Target, the bacterial hydrogenase maturation factor HypA: MHELPLTKSILEMAIKYAQRTDSRKVVTIVLRLGALRDIKKEWIQHYFNYISKGTIAEDAEILIIPDPIVCRCNDCGKDFEIDRDGYACEEILCPNCSTRNYTLISGTKFQIEGIEVI

Starting binder, a 93-residue minibinder: QEERLFIFIVDVDSEEQIKNVLRIYVAFRAEFKRELKGARARVFLEGSEVVFIFAIPPSKEKEYKLRAFRLIREFMRKLSRYSKIYRRFSERQ

Predicted starting complex, target first:
Amino acid sequence: MHELPLTKSILEMAIKYAQRTDSRKVVTIVLRLGALRDIKKEWIQHYFNYISKGTIAEDAEILIIPDPIVCRCNDCGKDFEIDRDGYACEEILCPNCSTRNYTLISGTKFQIEGIEVI
Amino acid sequence: QEERLFIFIVDVDSEEQIKNVLRIYVAFRAEFKRELKGARARVFLEGSEVVFIFAIPPSKEKEYKLRAFRLIREFMRKLSRYSKIYRRFSERQ
């Protein structure tokens, strides 16, 4: 899957709710972005600026809220967070029981969380 | 300055979760209106989405704006566990 269709959906949703509130401009779009996604804010902002031209959401600022990498241990049931550097570089073990038997439960979101309109 | 609207979307996966989210909203709305004179809050349901709209009037008081942001962020934090998006690993495109 590619983030382009998701970015288009975010634009459509922002315009829809701005119009419902009789707002004249979308100022900010708050995007929950997974730490595991290999895409930079600057790339998202650039593409958004291109597709938003001529709309009331033209050049709205994308604010990123990170969606952290969280795993759930299948042996002890505890949740633990991994920073991005740790995920890429090290053997990851449950901090409570040192198992490799765990499941990824967050870190991949690409979703609108909210908008600011005027 | 103009009135600013903050619109937040929470995607939930059951009617029970919608009821829980709305219960939290009702409690929050009372505090929100009490703490922020002139501000308005409302909610819409659309399919599996619960949409919150907070209207914040213009204010010259920096403290008013900071209080509004703090309250709204706190509310969204209380709701984060009810979003089906938070629970799903489905954004592969």

The binder's first strand pairs with a target strand, hydrogen bonding to the backbone of target E113, I115 and V117. Beside it, a target helix presents K16, Y17, R20 and T21. All structures and outcomes here are model predictions, unverified by experiment. Every swap is in the binder, and the parent sequence is the best design so far.

## Variant 1: F89I, E91L

Neither second-helix residue steadily touches the target. The variant is annotated as affinity-preserving in the prediction. The new side chains also make no steady contact, which probably explains the tie, though the pose shifts and binder F44 meets target Y17. The parent stays.

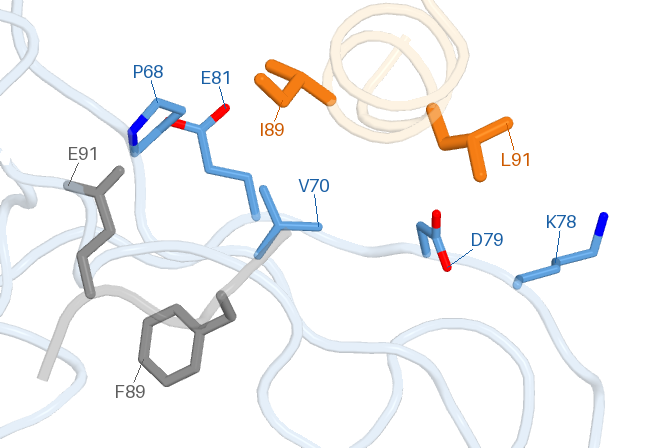
F89I and E91L near target K78, D79 and E81, with old side chains gray, new ones orange and target residues blue. Throughout, dashed lines are the polar contacts of just the one model drawn; the discussion ignores those that don't recur across predictions.

## Variant 2: I53E

I53, in the third strand, grazes target T21. The variant is predicted to bind less strongly than the parent and is dropped. It has no reliable pose. Charge may be awkward here in this background, but so light a contact explains little.

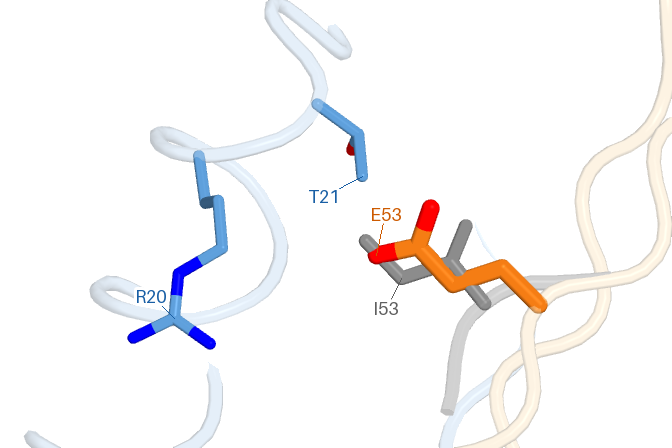
I53E beside target R20 and T21.

## Variant 3: E91K

E91 has no steady target partner. Predicted standing against the parent: a match. K91 finds no partner either, suggesting that charge matters little here. The pose shifts, bringing binder R88 against target I105. The parent stays.

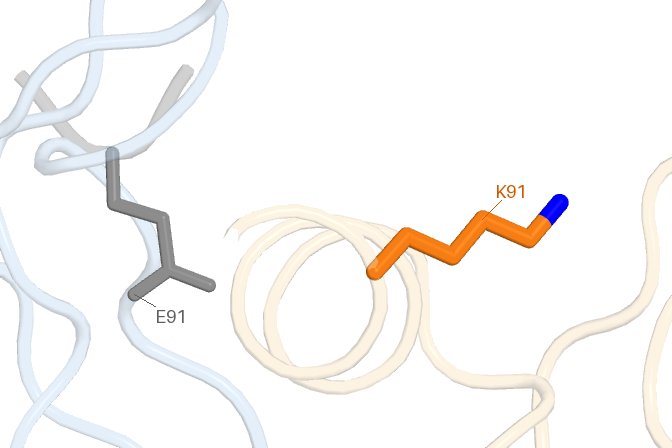
E91K, with no target residue close enough to draw.

## Variant 4: I7S, E46L, I53M

I7 packs against target Y17 and I115, second-strand E46 forms salt bridges with target K16 and R20, and I53 grazes target T21. The variant is annotated as sharply affinity-lowering in the model and is dropped. No dependable pose emerges. Losing hydrophobic packing and charge pairing together is a plausible cause.

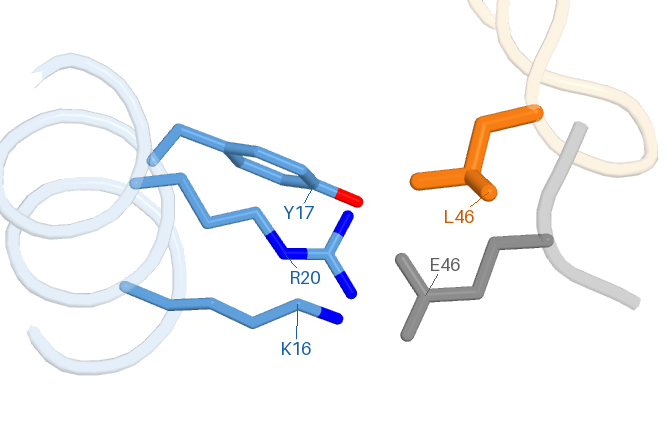
E46L on the parent's pose, near target K16, Y17 and R20.

## Variant 5: R42P, Q93A

Second-strand R42 brushes target T21, and terminal Q93 rests against target H2. The variant is predicted to bind far less strongly than the parent and is dropped. Its placement is uncertain. Proline lacks a backbone hydrogen-bond donor and may disrupt the strand, though Q93A could contribute.

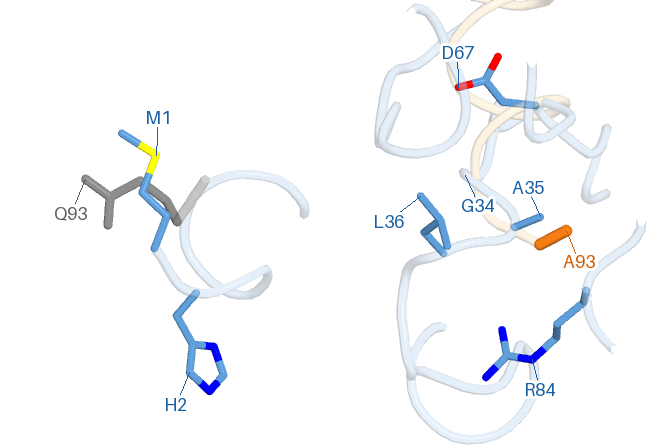
Q93A on the parent's pose, near target M1 and H2.

## Variant 6: R4A, L5M, E46K

R4 touches target I118 and forms a salt bridge with target E116. L5 packs against target T21 and V117, and E46 pairs with target K16 and R20. Predicted standing: far below the parent, which stays. The pose is unreliable. Alanine cannot form a salt bridge, and K46 would face two positive residues, so both may hurt.

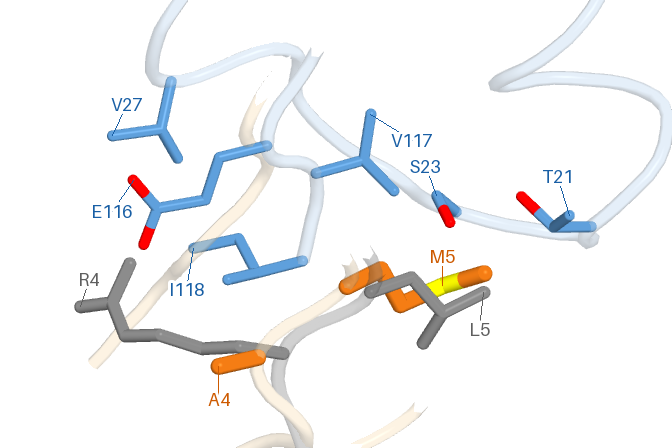
L5M and R4A on the parent's pose, near target T21, E116, V117 and I118.

## Variant 7: F8R, I53V, I85L

F8 lies against target E113 and G114, I53 grazes target T21, and I85 has no steady contact. The variant is annotated as strongly affinity-lowering in the prediction and is dropped. No clear pose forms. Losing the ring from the pairing strand is a likely cause, but is not isolated.

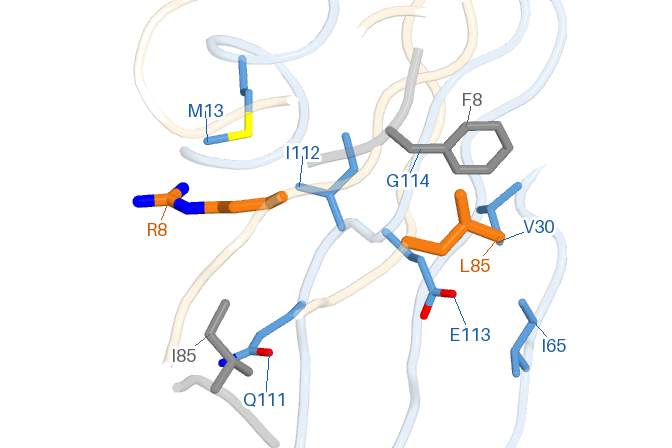
F8R and I85L on the parent's pose, near target V30, E113 and G114.

## Variant 8: S80R

S80, in the second helix, makes no steady target contact. The variant is predicted to bind more strongly and becomes the parent sequence. The pose shifts, and R80 packs against target E113 and forms a salt bridge with it. Arginine's reach and charge apparently outweigh repulsion from nearby target R32.

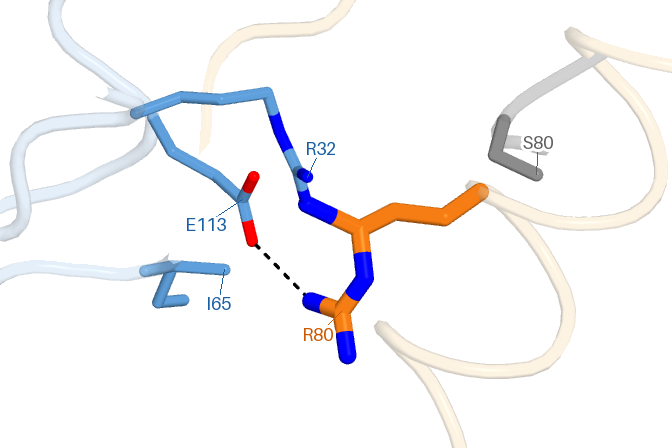
S80R with target R32, I65 and E113.

## Variant 9: I7V

I7 touches target Y17 and I115 and hydrogen bonds to the latter's backbone. Predicted standing: below the parent, which stays. V7 keeps these contacts, so they do not explain the loss. One carbon smaller, valine may fill the space less well.

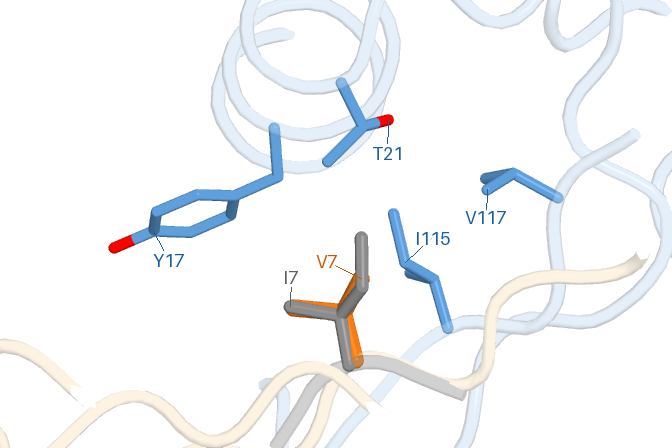
I7V among target Y17, T21, I115 and V117.

## Variant 10: I7V, F44H

I7 packs against target Y17 and I115, and second-strand F44 against target R20. The variant is annotated as sharply affinity-lowering in the model and is dropped. In a shifted pose, V7 loses target Y17, H44 has no steady contact, and binder R80 loses its salt bridge. The loss exceeds that from I7V alone, suggesting that the smaller, polar histidine replaces phenylalanine poorly.

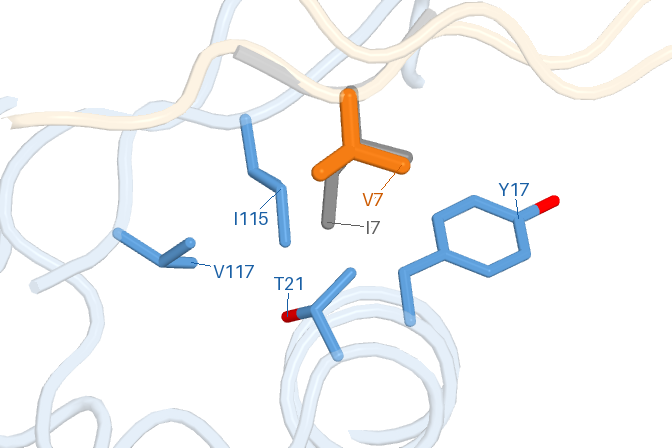
I7V with target Y17, T21, I115 and V117.

## Variant 11: E46R, R88L

E46 pairs with target K16 and R20, while second-helix R88 pairs with target D79, close to target R72. The variant is predicted to bind far less strongly than the parent and is dropped. It yields no trustworthy pose, probably because both swaps remove complementary charges and R46 adds repulsion.

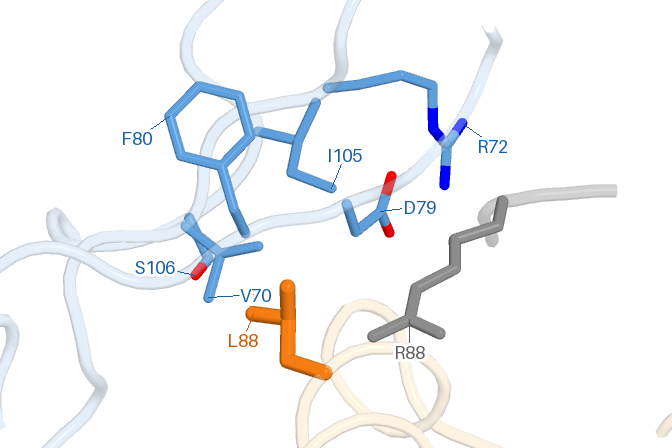
R88L on the parent's pose, near target R72 and D79.

## Variant 12: F6M

F6, in the first strand, packs against target E116. Predicted standing: level with the parent, which stays. M6 only skims target I115 and E116, so the ring's packing seems dispensable.

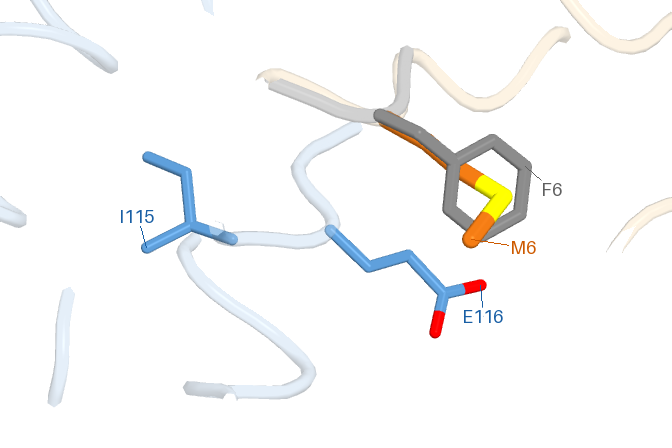
F6M beside target I115 and E116.

## Variant 13: E3L, L5D

Loop residue E3 brushes target V117 and I118. L5 packs against target T21 and V117, bonding to the latter's backbone. The variant is annotated as strongly affinity-lowering in the prediction and is dropped. Its pose is uncertain. Aspartate, short and poor at forming strands, may weaken the pairing, though E3L could share the blame.

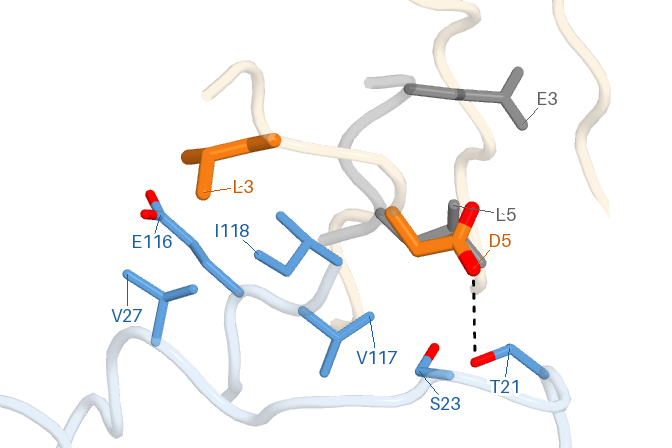
L5D and E3L near target T21, V117 and I118.

## Variant 14: F8Y, E49F, R88E

F8 now only grazes target E113 and G114, third-strand E49 hydrogen bonds to target Y17, and R88 pairs with target D79. The variant is predicted to bind less strongly than the parent and is dropped. In a shifted pose, Y8 hydrogen bonds to target E113, F49 packs against target M13, and binder K65 pairs with target E116. However, E88 has no steady partner and binder R80 loses its salt bridge. The lost polar contacts probably outweigh the gains.

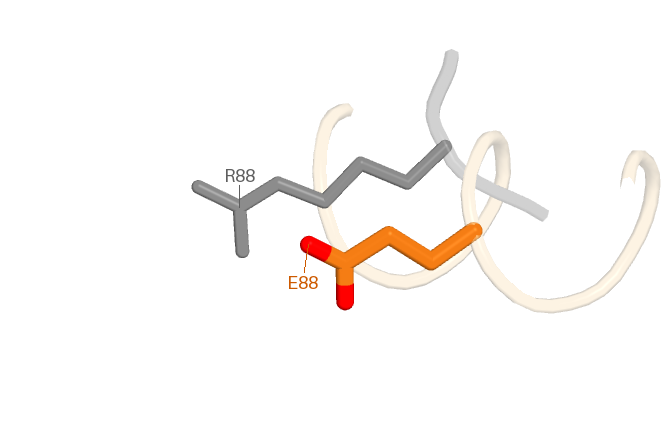
R88E, with no target residue close enough to draw.

## Variant 15: E46L, I53N

E46 pairs with target K16 and R20, and I53 now packs against target T21. Predicted standing: far below the parent, which stays. No reliable pose appears. Every variant lacking an acid at position 46 has fared similarly, implicating those salt bridges, though each carries other swaps.

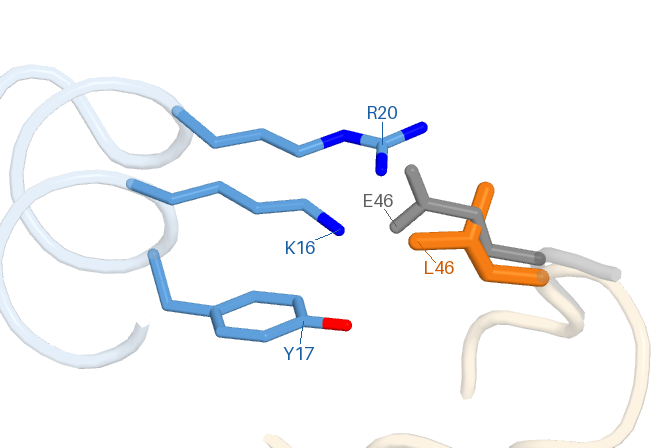
E46L on the parent's pose, near target K16, Y17 and R20.

## Variant 16: L5K, E46D

L5 packs against target T21 and V117, and E46 pairs with target K16 and R20. The variant is annotated as affinity-enhancing in the model and becomes the parent sequence. K5 keeps the packing and backbone bond with target V117, adding hydrogen bonds to target S23 and the T21 backbone. D46 keeps both salt bridges and hydrogen bonds to target Y17. Binder I7 also reaches target V117. Lysine's greasy stem and polar tip, or the shorter acid's fit, could each account for the gain.

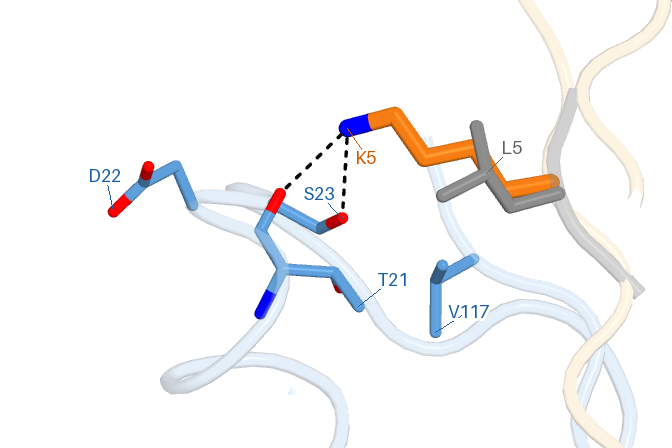
L5K with target T21, D22, S23 and V117.

## Variant 17: F44Y

F44 now packs against target Y17 and R20. The variant is predicted to bind less strongly than the parent and is dropped. Y44 barely reaches either, although binder E2 and K5 gain packing against target R24 and T21, respectively. Like histidine, a more polar ring seems to sit poorly here.

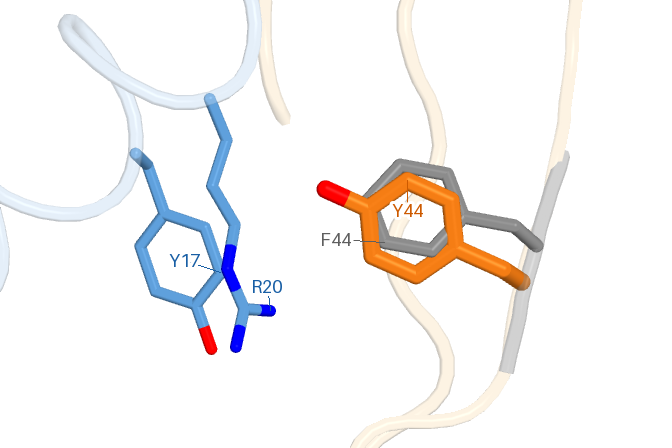
F44Y beside target Y17 and R20.

## Variant 18: D11E, R42G, I53E

First-strand D11 has no steady contact, R42 brushes target T21, and I53 packs against it. Predicted standing: above the parent, which it replaces. E53 still packs against target T21, while E11 and G42 make no steady contact. Binder R4 and K65 gain contacts with target E116, and binder F8 with target E113. Binder K5 loses target S23, and binder I7 loses target Y17. Since I53E alone was unfavorable earlier, its effect probably depends on its surroundings, and no single swap can be credited.

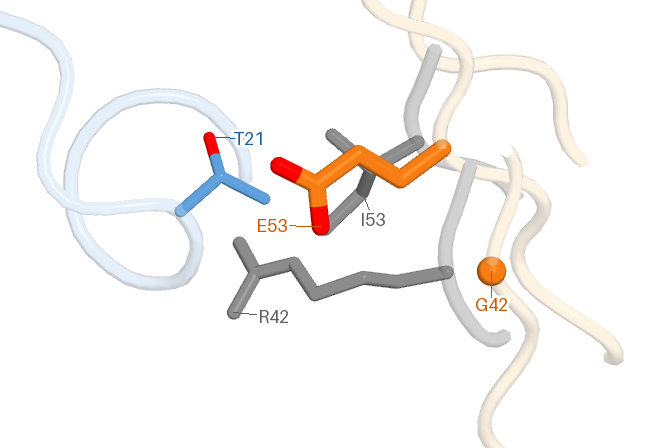
I53E and R42G near target T21.

## What the predictions favor

The best design carries L5K, D11E, R42G, E46D, I53E and S80R. It has a confidently modelled interface and is predicted to bind far better than the start.

Final sequence: QEERKFIFIVEVDSEEQIKNVLRIYVAFRAEFKRELKGARAGVFLDGSEVVFEFAIPPSKEKEYKLRAFRLIREFMRKLRRYSKIYRRFSERQ

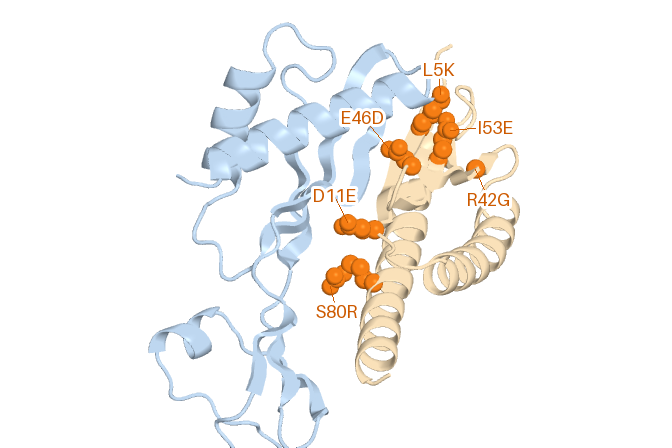
The final complex, with the target pale blue, the binder pale orange and changed side chains as orange spheres.

The predictions favor an intact strand, with binder positions 5, 7 and 9 bonded to the backbone of target V117, I115 and E113. Isoleucine suits position 7 better than valine, lysine fits position 5, and position 6 tolerates methionine. Against the target helix, they favor an acid at binder 46 for target K16 and R20, phenylalanine at 44, and a hydrogen-bonding partner for target Y17 at 49.

Positive side chains complete the interface: binder R4 and K65 pair with target E116, and binder R88 with target D79. Arginine is favored over serine at 80, although in the final model it packs against target R32 and no longer pairs with target E113. Positions 89 and 91 appear to matter little.

The predictions argue against a smaller residue at 7 or a polar ring at 44. Less certainly, because these swaps never came alone, they disfavor removing the charge at 46 or 88, aspartate at 5, arginine at 8 and proline at 42.